Side-chain swaps in a minibinder against a DUF7832 protein

The target was a bacterial DUF7832 domain-containing protein.

Target sequence: MKYDDASWHFGGDFPRELPSEAGATHIAMFVAWAALNGLAGEMHTGDFPAELESLRSRRLTPRQWFLDVCDGKFTDDDLSDDGNLFAASYYDAPDGDPVSYIADYSYAFPDGESLYSVADGWETYATIQPILDRRHKEWLLAR

Starting binder: RPLSPWRRYLERHGLRDPDDDDDDASPDSPRGRAHARRVQMLDMIIRTLYRLLGGEAFAALYEALQ

The two are predicted to dock like this:
């Protein structure tokens, strides 16, 4: 299962002034949060633990890590079984669901011209993290 | 050309890349474009509401829709 791909955003209606990496930022924040909050899949914990440690220690930004390790592809191999259940309902929320990751991301960063203009960095992560923590807790209570 | 960590993971475990079986996996695929369009539409709606309402009213509306 592929949830998202940075390359799907580049082209078409993508802002011409932004580099292609800007399509990865919103994806990277979710995957990094999942990996740092006990939802990392065996790919990260077993095959790429040094890279996961570089993320945990903040030597890499979430987008640097996501592009370097995941090739800009967010798939079910990135997450644990519980992580995939959460992502399937929240990241890949059904059309019309008022609760979704993309809606929360846009809500958290409403300034600027699009969600693609959000800068990579740990400040961005710190802004989205409490929202992700809350949604995950809500999901755990409702499942 | 060196393989990405993700591609190396697939080869190490004998797994098949589902994108290799799906012509819709490309950047210009109908699936990728449809996903990007949905993301961009939802983002535009939310940003438009923020611009029209201002921060406090926008936050109140967003929480009411949850």
């Amino acid at each position: 299962m592929k949830y998202d791909d940075a390359s799907w955003h580049f082209g078409g209606d993508f802002p011409r002034e932004l580099p292609s990496e800007a399509g990865a930022t919103h994806i990277a924040m979710f995957v990094a949060w999942a990996a740092l909050n006990g939802l990392a899949g065996e790919m990260h914990t077993g095959d790429f633990p040094a890279e996961l440690e570089s993320l945990r220690s903040r030597r890499l930004t979430p987008r640097q890590w996501f592009l370097d390790v995941c090739d800009g592809k967010f798939t079910d191999d990135d997450l644990s079984d519980d992580g995939n259940l959460f992502a399937a309902s929240y990241y890949d929320a059904p059309d019309g669901d008022p609760v979704s990751y993309i809606a929360d991301y846009s809500y958290a960063f409403p300034d600027g011209e699009s969600l693609y203009s959000v800068a990579d960095g740990w400040e961005t992560y710190a802004t989205i993290q409490p929202i992700l923590d809350r949604r995950h807790k809500e999901w755990l209570l409702a499942r | 050309r060196p393989l990405s960590p993700w591609r190396r993971y697939l080869e190490r475990h004998g797994l098949r890349d589902p994108d290799d079986d799906d012509d819709d996996a490309s950047p210009d695929s109908p699936r990728g474009r449809a996903h990007a369009r949905r993301v961009q539409m939802l983002d535009m709606i939310i940003r438009t509401l923020y611009r029209l309402l201002g921060g406090e009213a926008f936050a109140a509306l967003y929480e009411a829709l949850q």

All structures and binding changes here were predicted by computation, not observed.

The first candidate made the swap V39K in the binder's second helix, where valine rested against target H9, I102 and L115. It was predicted to destabilize the complex greatly, so the starting design remained the incumbent, the best so far. No reliable pose emerged. Lysine probably brought too much length and charge into a largely nonpolar site.

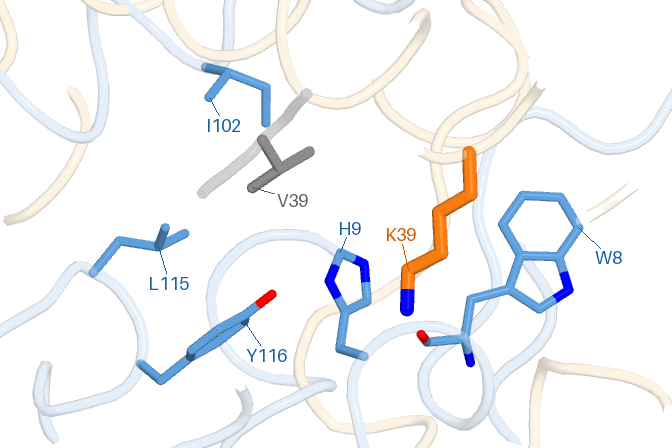
V39K laid onto the earlier pose near target H9, I102 and L115, with the old side chain gray, the new one orange and target residues blue. These views use one predicted model apiece and draw its polar contacts as dashes; the text follows the consensus of the predictions, so the two can differ.

Y9F altered a first-helix tyrosine that lay against target M43, D47, F48 and D77. Swapped into the incumbent, it severely impaired predicted binding. The binder could not be placed with confidence. The hydroxyl may have suited the nearby aspartates, although it had shown no hydrogen bond to explain the loss.

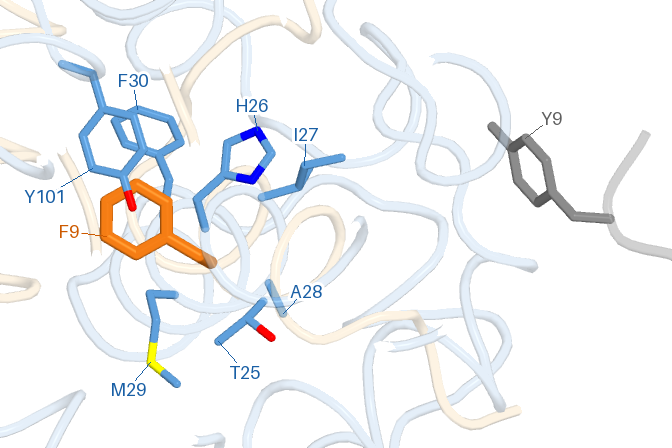
Y9F laid onto the earlier pose, with target residues including T25, M29 and Y101.

R12M/F58E replaced a first-helix arginine salt-bridged to target D47 and a third-helix ring touching target Y107. The pair left the modeled hold much looser. The pose was uncertain; either losing the charge pair or putting a carboxylate against an aromatic ring could have been responsible.

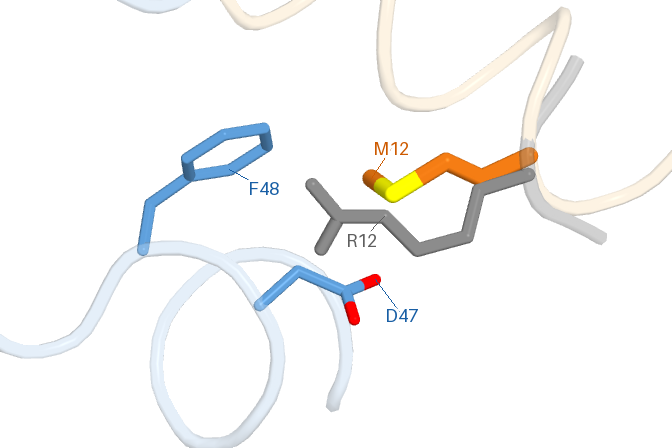
R12M with target D47 and F48.

D43I/R47F changed the second helix. Binder D43 had hydrogen-bonded to target S106 and the L115 backbone, and binder R47 to the target backbone at F109, P110, D111 and S114. The model suggested much looser binding. It gave no dependable pose, plausibly because neither nonpolar replacement could supply those bonds.

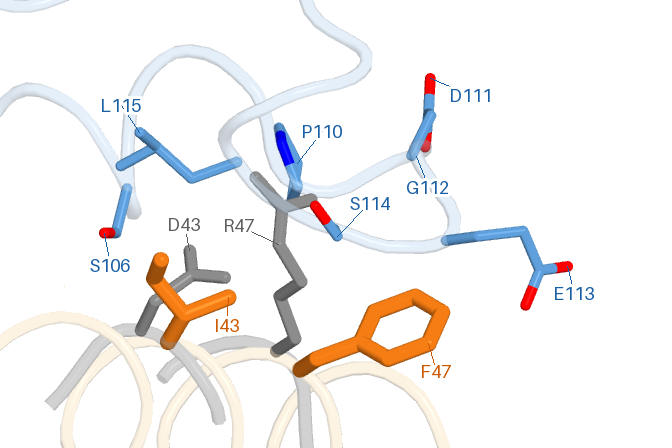
D43I/R47F with target S106 and P110 through L115.

H13V replaced a first-helix histidine hydrogen-bonded to target D47. Candidate and incumbent were predicted to bind about equally, and the incumbent stayed. Valine made no lasting contact, while target K2 traded a salt bridge with binder D19 for a bond to the binder's D24 backbone. The histidine's bond seemed dispensable.

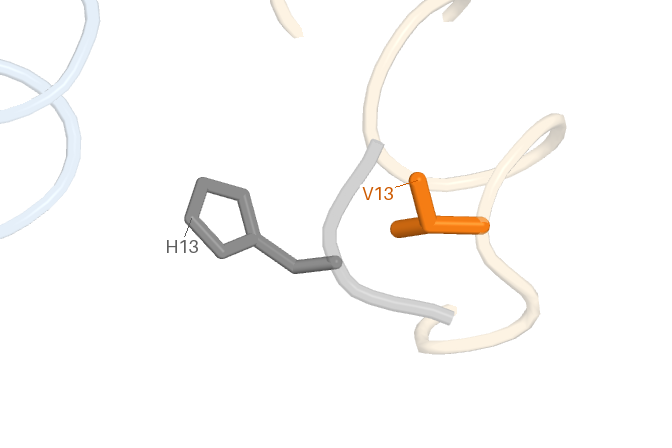
H13V, with the old binder laid onto the new pose.

P5V/D43N changed a first-helix proline nestled against target F48, D68 and V69, along with the aspartate bonded to target S106 and L115. Computed affinity was far lower. No trustworthy pose resulted. Losing proline's rigid ring or aspartate's charge might have mattered, but the effects could not be separated.

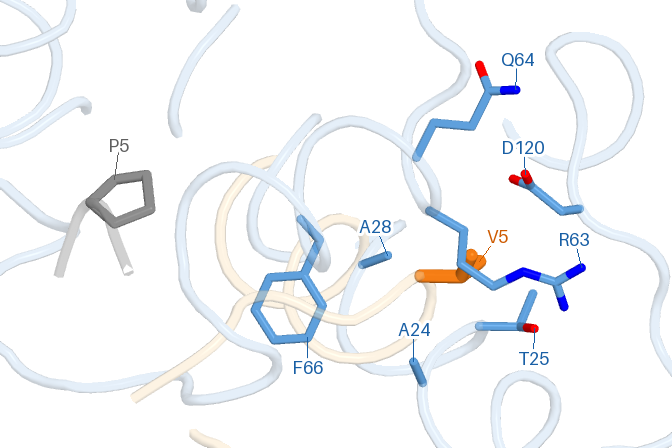
P5V laid onto the earlier pose, with target residues including T25, R63 and F66.

W6H/R47N shortened two binder side chains. W6, in the first helix, had touched target C70 and K73 and bonded backbone to backbone with V69; binder R47 had held the target's F109–S114 loop. The swaps strongly destabilized the modeled complex. Its arrangement was unresolved, though asparagine was plausibly too short to replace arginine.

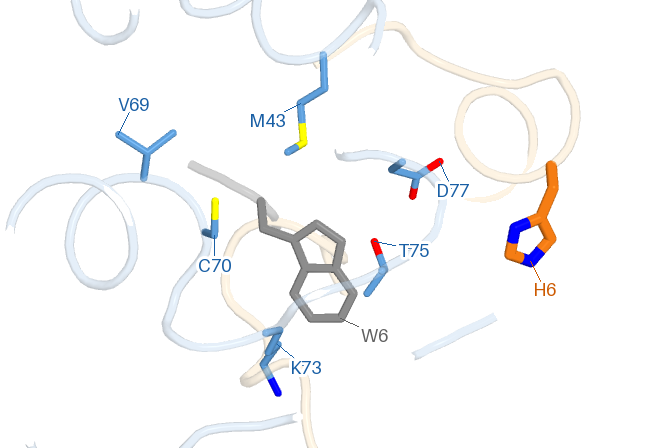
W6H laid onto the earlier pose near target V69, C70 and K73.

R8E/Y62M reversed a first-helix charge that only grazed target F48 and removed a third-helix tyrosine that bonded to target A103 and D104 and leaned on Y107. Predicted binding suffered badly. With no convincing pose, the tyrosine's loss was the likelier cause, but the charge reversal could not be excluded.

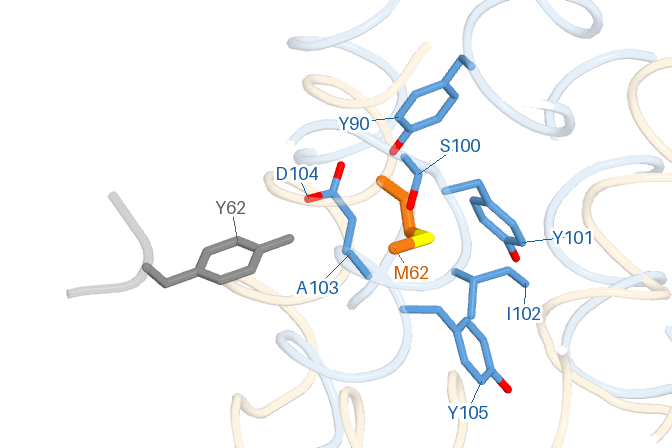
Y62M laid onto the earlier pose, with target Y90 and S100 through Y105.

S26T/I46N changed a loop serine that brushed target W8 and a second-helix isoleucine lying against target A103 and S106. The predicted hold became tighter, and this candidate became the incumbent. Binder T26 made no steady contact, whereas N46 hydrogen-bonded to target S106. The binder's D24 backbone also gained a bond to target K2. Pairing an amide with the serine hydroxyl probably helped, though neither swap was tested alone.

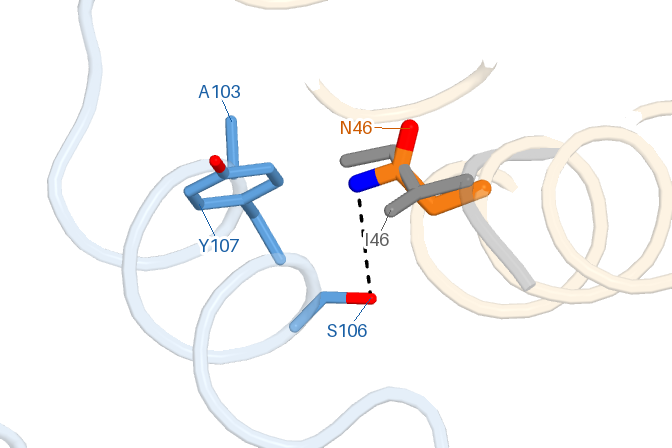
I46N with target A103, S106 and Y107.

P27I/Y50I replaced a loop proline skimming target S7 and W8 and a second-helix tyrosine that touched target P110 and bonded to D111. The modeled complex suggested looser binding than the incumbent's. Binder I27 found no stable partner, and I50 kept the packing but lost the hydrogen bond, a possible source of the decline.

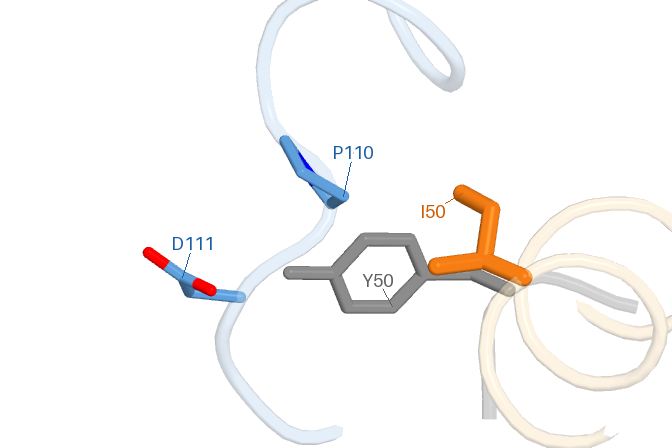
Y50I with target P110 and D111.

Y50L/Y62H changed that same tyrosine and the one that bonded to target D104 and rested on Y107. This candidate was predicted to bind more weakly. The new side chains still touched target P110 and Y107, respectively, but the bonds to target D111 and D104 disappeared. Packing alone apparently did not replace what the tyrosines offered.

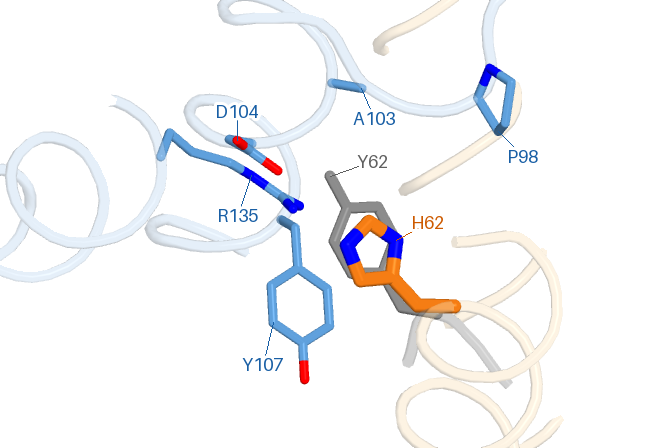
Y62H with target A103, D104 and Y107.

G32A added a methyl group in the second helix, where glycine scarcely reached target W8. Computed affinity was higher, and the swap was carried forward. Alanine packed against the tryptophan, and binder N46 gained a bond to the target's A103 backbone, although some packing elsewhere was lost. The methyl likely filled a small gap and may have steadied the helix.

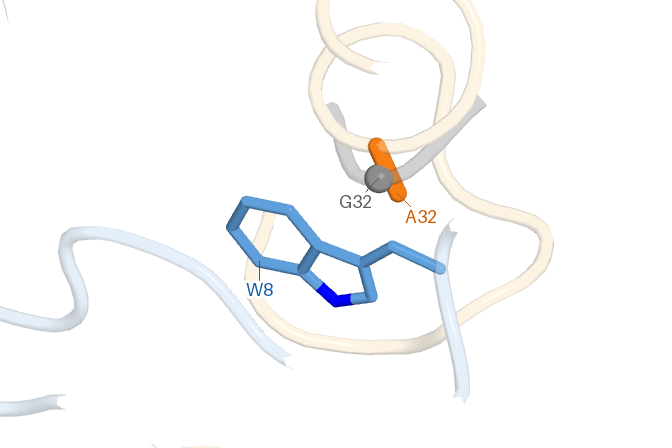
G32A with target W8.

H13Y enlarged the histidine that touched and hydrogen-bonded to target D47. The swap was predicted to destabilize the complex greatly. Tyrosine kept both interactions, so local contacts did not explain the result. Elsewhere, binder L42 lost target I102 and binder R47 lost its bond to target S114. Since valine had been tolerated, the larger ring perhaps shifted the binder.

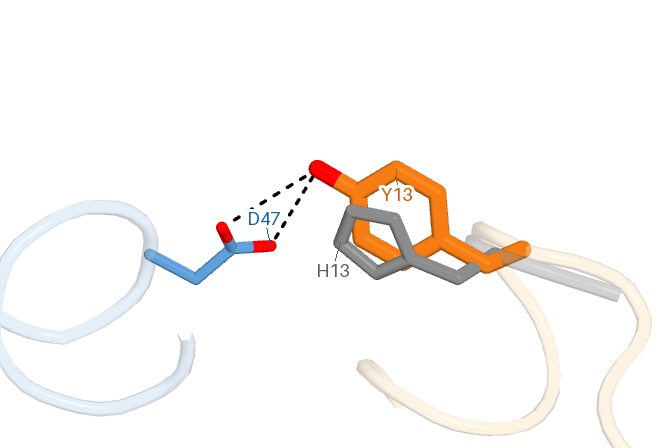
H13Y with target D47.

R47F, now alone, replaced the arginine bonded along the backbone of the target's F109–S114 loop. It sharply impaired modeled binding. Phenylalanine touched only target G112, and binder N46 and R51 also lost bonds to the target backbone. This loop apparently needed arginine's reach and hydrogen-bond donors, consistent with both earlier candidates that removed it.

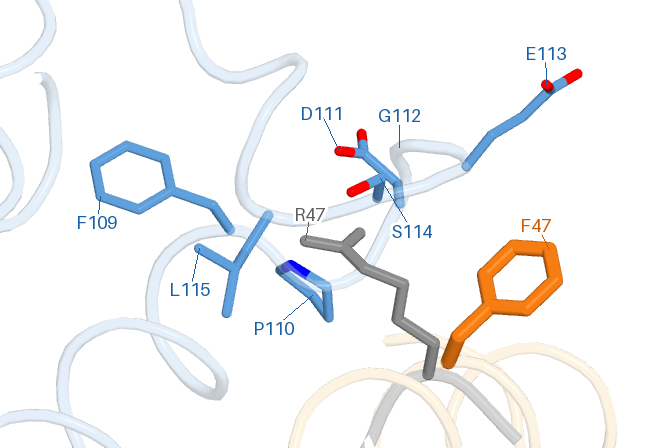
R47F with target F109 through L115.

H13R/H35K replaced the histidine beside target D47 and a second-helix histidine that bonded to target D4 and lay against W8. The computed hold was far looser. Binder R13 formed a salt bridge with target D47; binder K35 formed one with target D92 and kept W8, but lost D4. That loss, or bulk at binder position 13, may have outweighed the new charge pairs.

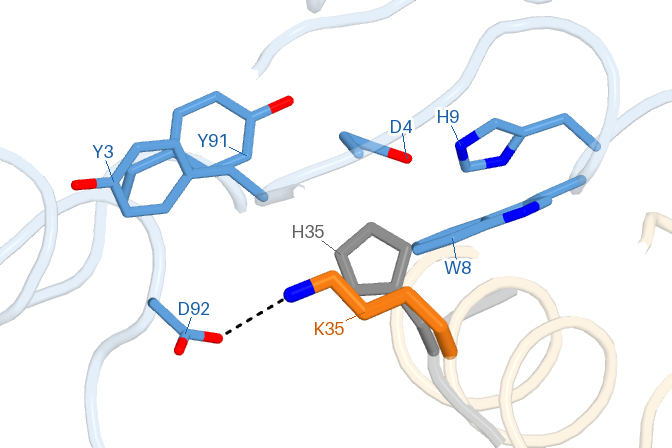
H35K with target D4, W8 and D92.

P5H replaced the proline seated against target F48, D68 and V69. The model indicated looser binding. Histidine nevertheless kept much of the packing and added hydrogen bonds to target E51 and the D68 backbone. The contacts offered no clear explanation; proline's rigidity may have suited the start of the helix.

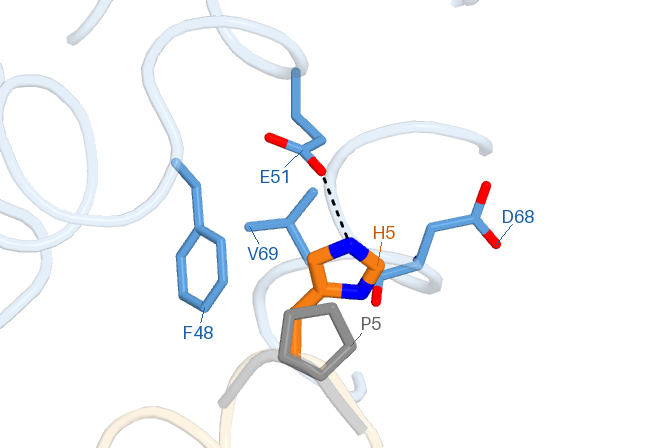
P5H with target F48, E51, D68 and V69.

W6R/L42I changed the tryptophan, by then touching target M43, C70, D71, K73 and T75, and a second-helix leucine against target I102. The candidate was predicted to bind more tightly and became the incumbent. Binder R6 retained target M43, C70 and K73 and the backbone bond to V69, while binder I42 reached both target I102 and A103. Binder S4 and P18 picked up target D71 and T75, respectively. Arginine's long chain may have stood in for the ring while isoleucine improved the fit, but neither swap could be credited alone.

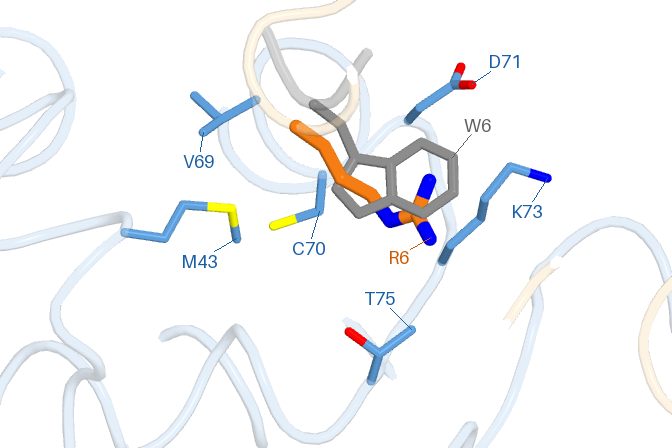
W6R with target M43, V69, C70 and K73.

That candidate was the best overall. It carried W6R/S26T/G32A/L42I/I46N, had a confidently modeled interface, and was predicted to bind far better than the start.

Final binder: RPLSPRRRYLERHGLRDPDDDDDDATPDSPRARAHARRVQMIDMINRTLYRLLGGEAFAALYEALQ

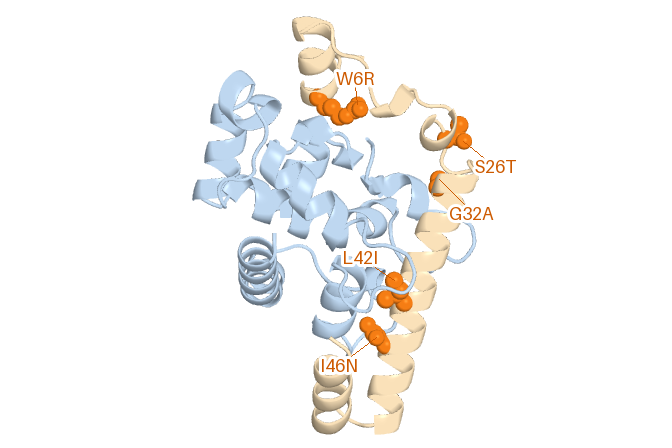
The final complex, with the target pale blue, the binder pale orange and side chains that differ from the start as orange spheres.

The predictions favored a second helix that met the target's S106 and F109–L115 stretch with polar side chains: most clearly binder R47, and, on evidence from paired swaps, D43, N46 and Y50. The same helix presented compact nonpolar residues, A32 against target W8 and V39 and I42 around target I102, while binder H35 bonded to target D4. On the flanks, the predictions favored binder P5 and Y9 near target F48, and binder F58 and Y62 near target Y107, though the latter pair were changed only alongside other swaps. Binder position 6 accommodated arginine, and position 13 histidine or valine.

The predictions disfavored lysine at binder position 39, larger residues at 13, replacing R47, and stripping hydroxyls from the interface tyrosines. Extra hydrogen bonds or salt bridges did not by themselves ensure better predicted binding.